The surface covered by this nanobody is a largely helical patch, with nonpolar side chains flanked by charged ones, on the SWIRM domain of possible lysine-specific histone demethylase 1 from Drosophila melanogaster. All structures and outcomes here come from computation rather than measurement.

Target sequence: QEGAVFQSRLPFNKMTPNEEACFPDISRSGILGHRVFLNIRNSLLHMWVDNPKIQLSFEIALKNLPPPFDSEPSLVRRVHSFLERHGFINFGIFKRLKPI

Starting nanobody: EVQLVESGGGLVQPGGSLRLSCAASGRISNFFLVAWYRQAPGKGRELVAGIDFMGEAFYADSVKGRFTISRDNAKNTLYLQMNSLRPEDTAVYYCAANNLRGGSFNPNDLSTVDYWGQGTLVTVSS

Here is the predicted structure of the unmutated complex.
Amino acid sequence: QEGAVFQSRLPFNKMTPNEEACFPDISRSGILGHRVFLNIRNSLLHMWVDNPKIQLSFEIALKNLPPPFDSEPSLVRRVHSFLERHGFINFGIFKRLKPI
Amino acid sequence: EVQLVESGGGLVQPGGSLRLSCAASGRISNFFLVAWYRQAPGKGRELVAGIDFMGEAFYADSVKGRFTISRDNAKNTLYLQMNSLRPEDTAVYYCAANNLRGGSFNPNDLSTVDYWGQGTLVTVSS
Repeated sequence: QEGAVFQSRLPFNKMTPNEEACFPDISRSGILGHRVFLNIRNSLLHMWVDNPKIQLSFEIALKNLPPPFDSEPSLVRRVHSFLERHGFINFGIFKRLKPI
Repeated sequence: EVQLVESGGGLVQPGGSLRLSCAASGRISNFFLVAWYRQAPGKGRELVAGIDFMGEAFYADSVKGRFTISRDNAKNTLYLQMNSLRPEDTAVYYCAANNLRGGSFNPNDLSTVDYWGQGTLVTVSS
């Protein structure tokens, strides 16, 4: 898991300034909030690196998270969207041209 | 809907011990934080101790070394072992749980607590 986070250039043990700017509510929640965010973020990075040919959808990401994270889909969706929009996951996937 | 039910409160002499229990109707492992709070007569409710989703315990400075929080996920029960009790520990003790329903996670901000028990009274008196 540490190797997957290293490949992303994200620090394993802390939120980046960009992450703090996008999750100010979590950043204001102190060390417990940072731990929650990092556990979700690092888990999603690991899932993506393990299978980088297939889109890591929000639904698959949520399904594969352990308690308590699988009980908090709103936050998981926010983290998934952040990682996808900033190109940390779901990059380099070819869509096949549909045959008619 | 989660229900939290405290028990184990009572009257005890200074220097004595009590063990509080909190039974949860749902899975206690589904929470990011489970904690004990207390409210002394005429005062605000304050954090006593908590266990986060990593299993790490933390304590208010006033109870460090005297109180021990623990949980049993199989029994869905949170415990507070209170030793070396003092008259200032007299309060109603509340079990609490947080799953980030309000989007933030601050155990010192009561408005971020998602679920409360009804409380159990602890009286420390000679």

Numbering is sequential along each chain, without an antibody scheme. Initially, binder F32 (CDR1) and F53 (CDR2) rest against target V36, P68 and F69. Binder D52 and E56 form salt bridges with target R35, while binder F105 (CDR3) lies against target L32 and makes a backbone hydrogen bond to target S29.

In trial 1, with F32I+V34L, the nanobody ends up binding better in the prediction. The smaller I32 keeps target V36 and P68 but exchanges F69 and E72 for L32, which binder L33 now also meets. Position 34 has no stable target contact before or after. Neither mutation can be credited alone, and both are carried forward.

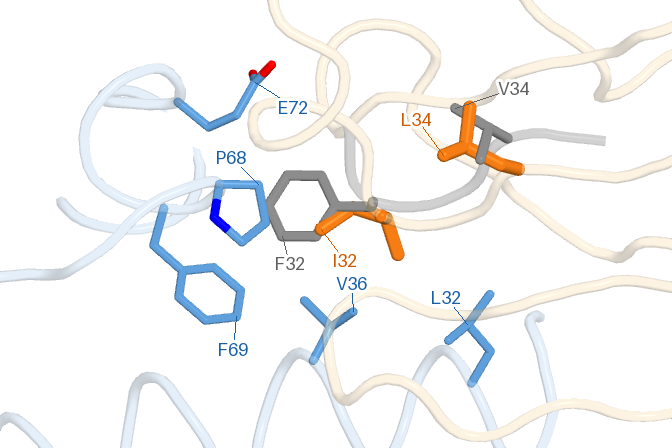
F32I+V34L beside target L32, V36, P68, F69 and E72, with old side chains gray, new ones orange and target residues blue. In every panel, a dashed line is a polar contact in that particular model; the description keeps to bonds found in a majority of the models.

In trial 2, the I32F+R101Y variant seems, as modelled, to bind less strongly than the best design so far. F32 recovers target F69 and E72, but CDR3 loses the salt bridge from R101 to target E72, which the neutral tyrosine only grazes. Losing that charge pair may outweigh the restored packing.

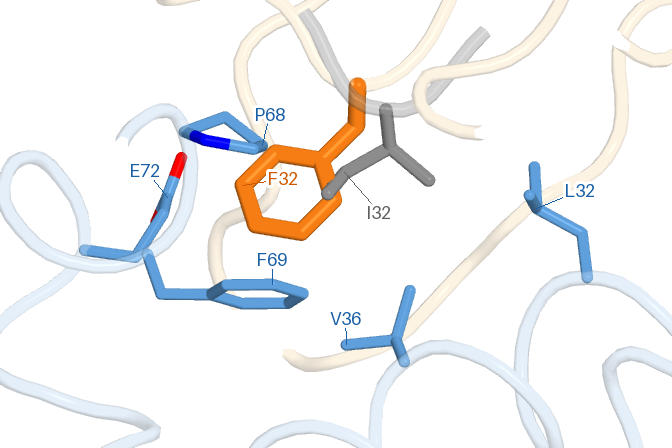
I32F with target L32, V36, P68, F69 and E72.

Trial 3 sets N30L against the best design so far, and the variant is predicted to bind more weakly. Either side chain merely brushes target P67, P68 and S71, so leucine probably buries little nonpolar surface. Elsewhere, binder I32 loses target P68 and binder F105 loses target V36.

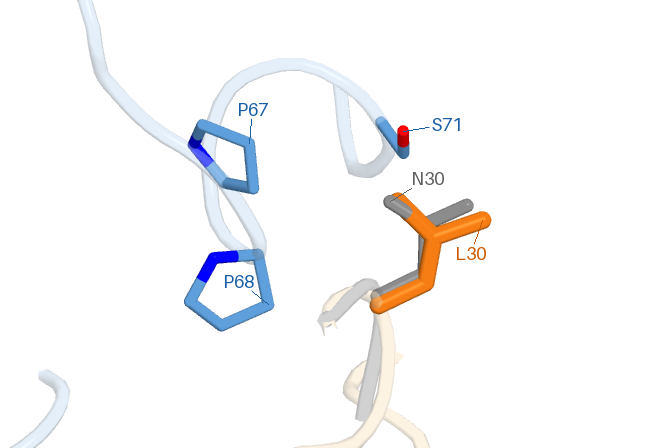
N30L near target P67, P68 and S71.

In trial 4, F31V+F105H is expected to weaken binding greatly. Binder F31 only skims target P68, whereas F105 covers target I26, S29, L32, G33 and V36. A more polar histidine plausibly suits that mostly nonpolar stretch poorly, but the variant cannot be placed reliably and the two effects are not separated.

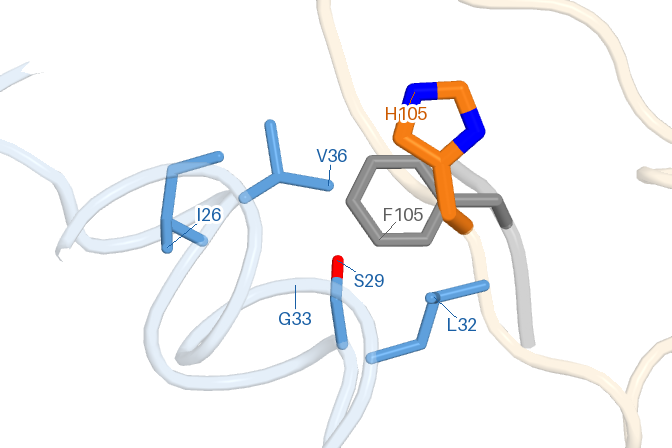
F105H with target I26, S29, L32, G33 and V36.

For I32F+S104D, trial 5, the computed result is a loss in binding. Beforehand, I32 contacts target L32, V36 and P68, and S104 in CDR3 grazes target S29. The new arrangement is uncertain, so repulsion between the aspartate and nearby target D25 is only a possibility.

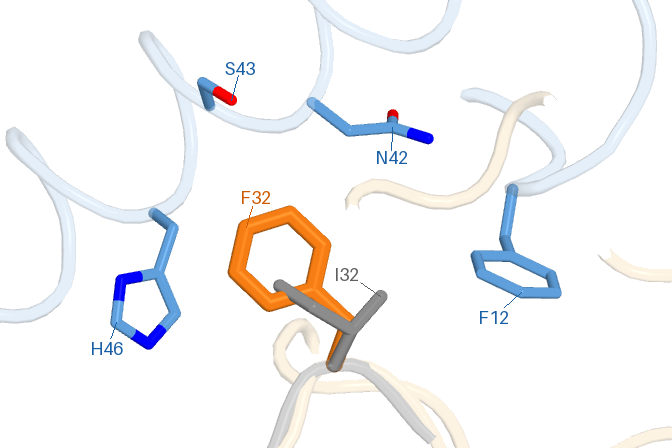
I32F, with the old binder laid onto the new pose, near target F12, N42, S43 and H46.

As for L100D+S104D in trial 6, predicted binding ends up far worse, and no dependable pose emerges. Binder L100 had rested on target V36, F69, E72 and L75. Aspartate there would bring negative charge into a hydrophobic area beside a glutamate, a likely penalty to which S104D may add.

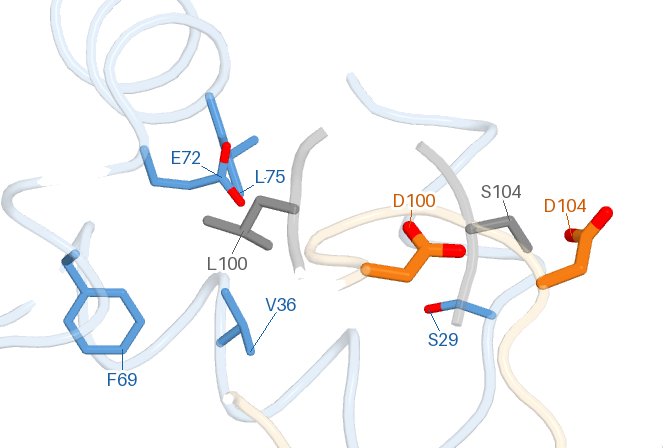
L100D+S104D with target S29, V36, F69, E72 and L75.

The F31I+G103H variant of trial 7 appears in the model to bind less strongly than the best design so far. Both positions remain marginal, 31 by target P68 and 103 by target D25 and S29. Despite new hydrogen bonds from CDR1, binder I32 and L100 lose target V36 and binder F53 loses target R35, suggesting disturbed central packing.

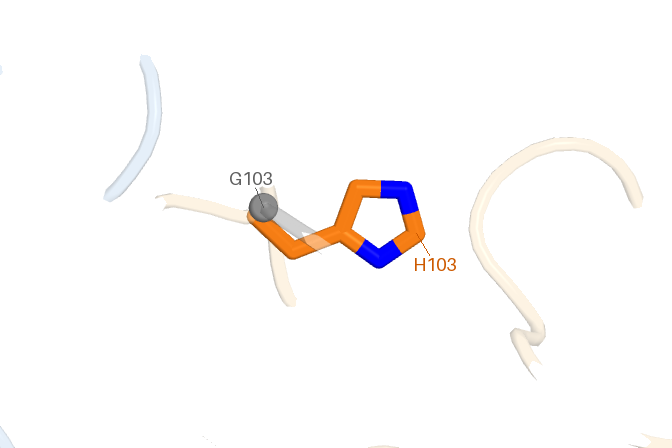
G103H, with no target residue close enough to be drawn.

Trial 8 compares N106D with the best design so far, and the variant is predicted to bind more tightly. This CDR3 position makes no lasting target contact in either form, so the effect is presumably indirect. Binder N99 gains a hydrogen bond to target E72, and binder I32 and M54 reach target F69 and R35, respectively, although L100 and F105 shed some packing. N106D is retained.

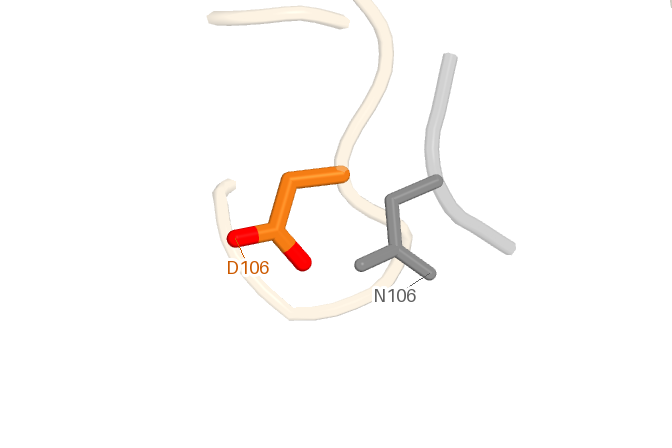
N106D, with no target residue within drawing range.

In trial 9, N99S+S104T is expected to weaken binding. The shorter S99 no longer hydrogen-bonds to target E72, and T104 gives up serine's contact with target D25 for a glancing one with target S29. Either loss could matter, as could the withdrawal of binder I32 from target L32 and F69.

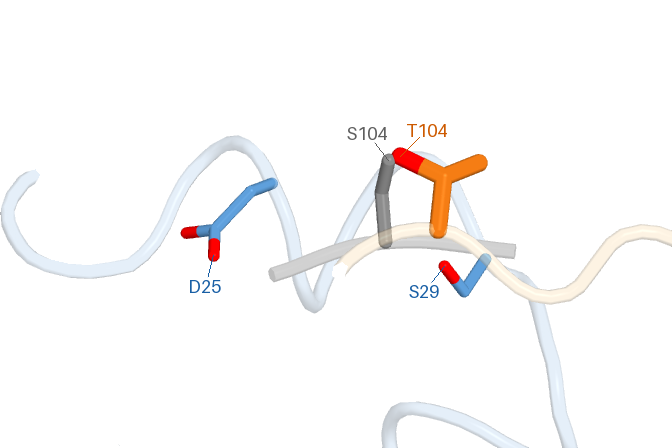
S104T beside target D25 and S29.

The prediction for N99H+S104N in trial 10 is a loss in binding. Histidine stays near target E72 without reproducing asparagine's hydrogen bond, and N104 leaves target D25. Polarity alone thus seems insufficient at these positions, where length and geometry may also count.

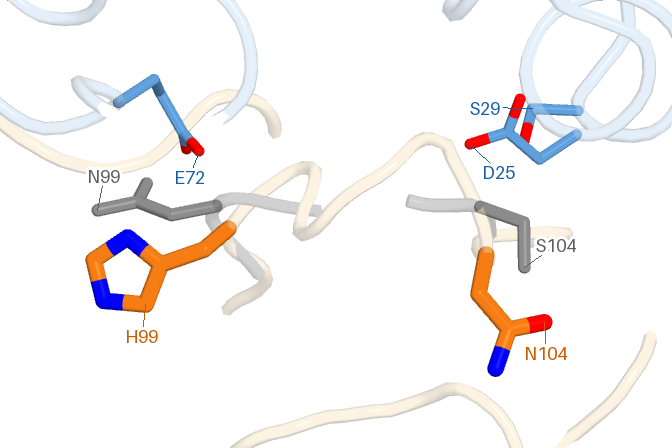
N99H+S104N with target D25, S29 and E72.

With N30R+I32F in trial 11, the nanobody ends up with far better predicted binding. F32 lets go of target L32 but spreads over V36, P68, F69, E72 and L75, as suits a broad ring. R30, like the asparagine before it, only brushes target P68 and S71, though its charge may complement this acidic part of the target. The pair is carried forward, with the credit unresolved.

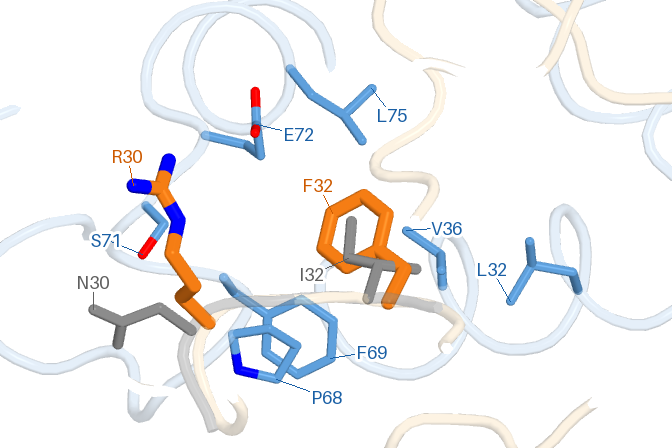
N30R+I32F with target L32, V36, P68, F69, S71, E72 and L75.

In trial 12, the modelled R30N+S104D variant seems to bind much less strongly than the best design so far. It replaces the arginine near target P68 and S71 and puts a carboxylate where serine had met target D25. Both make the binder more negative, which may be unfavorable, but there is no trustworthy pose to confirm this.

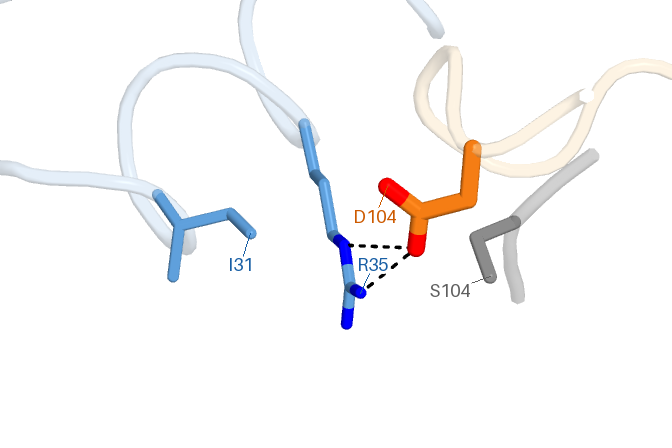
S104D, with the old binder superposed on the new pose, near target I31 and R35.

Trial 13 weighs F31V+F32I against the best design so far, and computed binding is much weaker. The lightly engaged F31 and the well-packed F32 both lose their rings near target P68, and the binder's placement becomes uncertain. Since isoleucine was accepted in trial 1, F31V or the changed background may be involved.

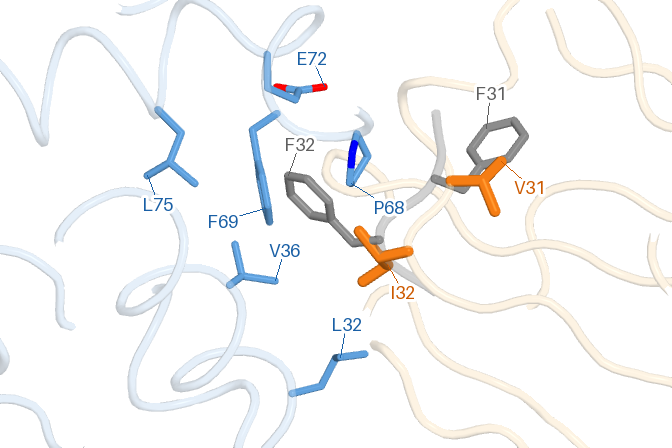
F31V+F32I with target L32, V36, P68, F69, E72 and L75.

In trial 14, F32K+S104L is expected to weaken binding sharply. Lysine would place a charge where the ring had met target V36, F69 and L75, and leucine would put nonpolar bulk beside target D25. Both mismatches are inferred, as the new complex is not confidently modelled.

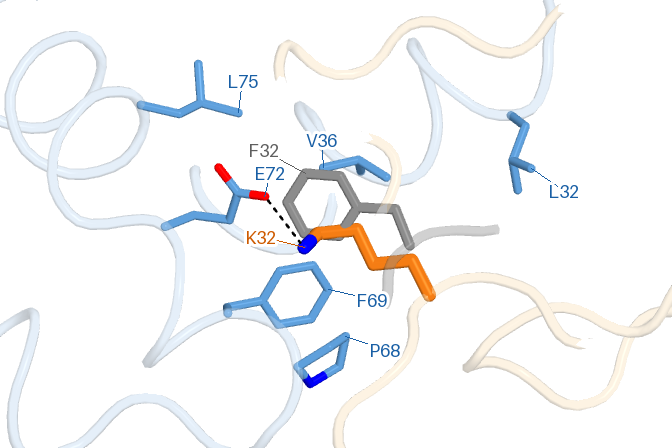
F32K with target L32, V36, P68, F69, E72 and L75.

For R30N+D114A in trial 15, the predicted outcome is a large loss in binding. Position 30 stays peripheral, and CDR3 position 114 has no steady partner on the target either way, so their own contacts do not explain it. Elsewhere, binder N99 loses its hydrogen bond to target E72 and binder F32 loses target L75.

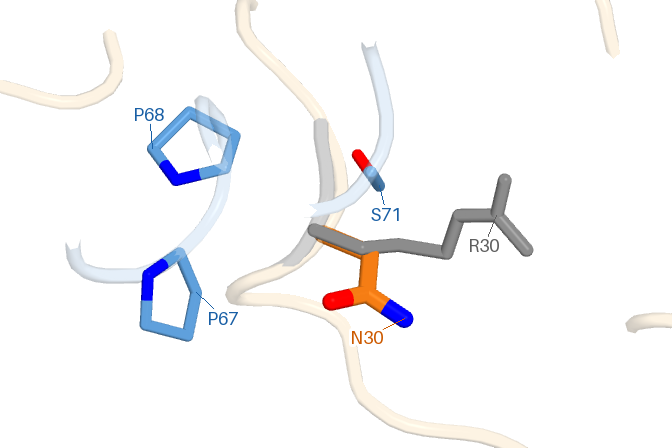
R30N near target P67, P68 and S71.

As for F32A in trial 16, modelled binding ends up far worse. Alanine scarcely reaches target L32, V36 and P68, and binder N99 and R101 lose their hydrogen bond and salt bridge to target E72. This single mutation isolates the ring's importance and suggests that it also supports the neighboring polar contacts.

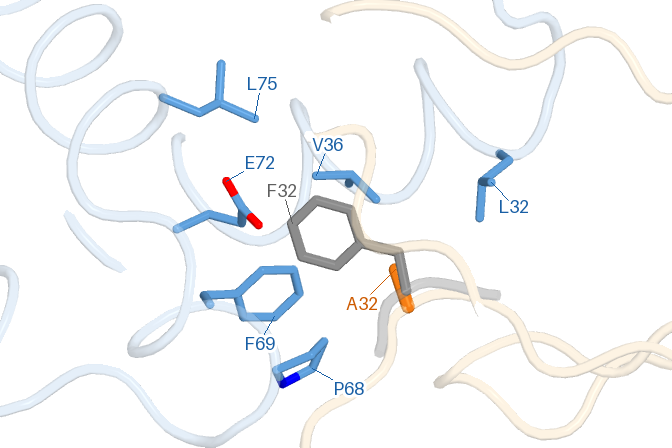
F32A among target L32, V36, P68, F69, E72 and L75.

The F32M variant of trial 17 appears, by prediction, to bind less strongly than the best design so far. Methionine retains target V36, P68 and E72 but misses F69 and L75, and a salt bridge appears between binder R27 and target D70. The loss is milder than with alanine, consistent with a long nonpolar chain partly replacing the ring.

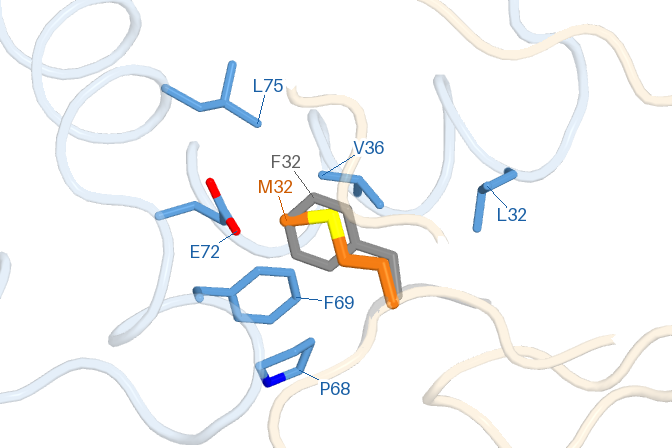
F32M among target L32, V36, P68, F69, E72 and L75.

In trial 18, R30I+N99R is expected to weaken binding substantially, and the binder has no reliable placement. Arginine at 99 could in principle pair with target E72, but may be too long for the space where asparagine had bonded. Removing the peripheral R30 may also contribute.

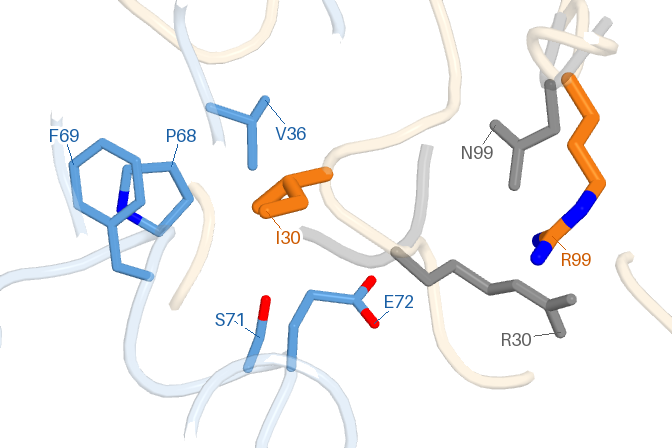
R30I+N99R, with the old binder laid onto the new pose, near target V36, P68, F69, S71 and E72.

The computed result for R30M+G103A in trial 19 is a large loss in binding. M30 engages target S71 more closely than arginine did, including through a backbone hydrogen bond, while position 103 still only skims target D25 and I26. However, binder F32 loses target L75 and binder N99 loses target E72, which may outweigh the gain at the edge.

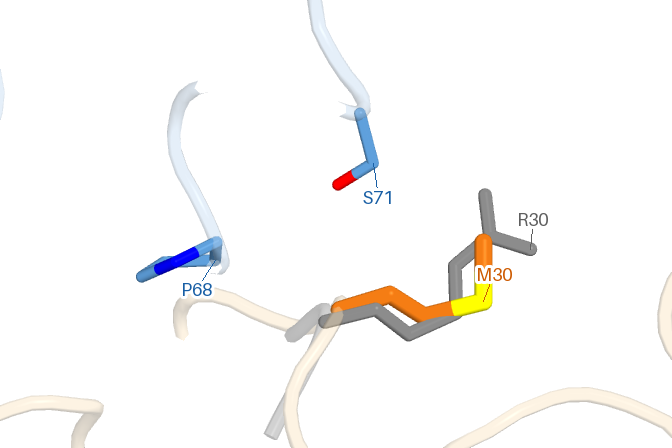
R30M beside target P68 and S71.

The best design overall is that of trial 11, which differs from the start by N30R+V34L+N106D and is predicted to bind far better, with a confidently modelled interface.

Final nanobody: EVQLVESGGGLVQPGGSLRLSCAASGRISRFFLLAWYRQAPGKGRELVAGIDFMGEAFYADSVKGRFTISRDNAKNTLYLQMNSLRPEDTAVYYCAANNLRGGSFDPNDLSTVDYWGQGTLVTVSS

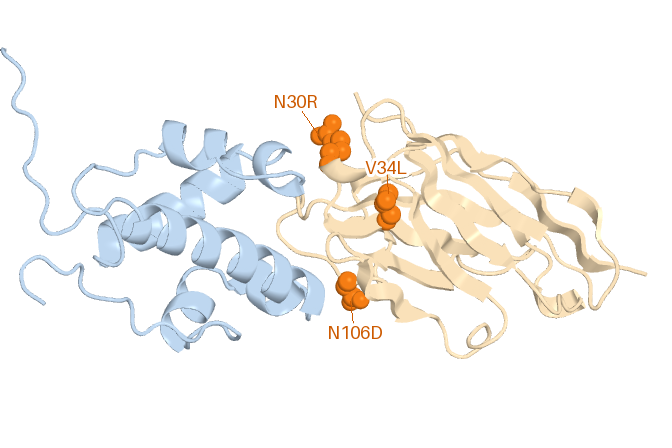
The whole final complex, with the target pale blue, the binder pale orange and side chains that differ from the start as orange spheres.

Against this target, the predictions favor a hydrophobic center bordered by matched polar groups. Binder position 32 does best in the final background as phenylalanine, spanning target V36, P68, F69 and L75. Binder F53 and L100 add nonpolar packing around target V36, and binder L33 and F105 cover target L32. At the border, target E72 takes a hydrogen bond from binder N99 and a salt bridge from R101, target R35 pairs with binder D52, and target D25 lies against the small, neutral S104. The roles of L33, D52 and F53 rest on modelled contacts alone.

The predictions also favor aspartate at binder position 106, despite its lack of direct contact, and designs carrying R30, although that arginine is never tested alone. They disfavor shrinking F32 to alanine or exchanging it for methionine. On the less certain evidence of paired mutations, they also argue against charge at 32, aspartate at 100 or 104, and replacing F31, N99, R101, G103 or F105. New contacts at the rim do not appear to compensate for lost packing at the center.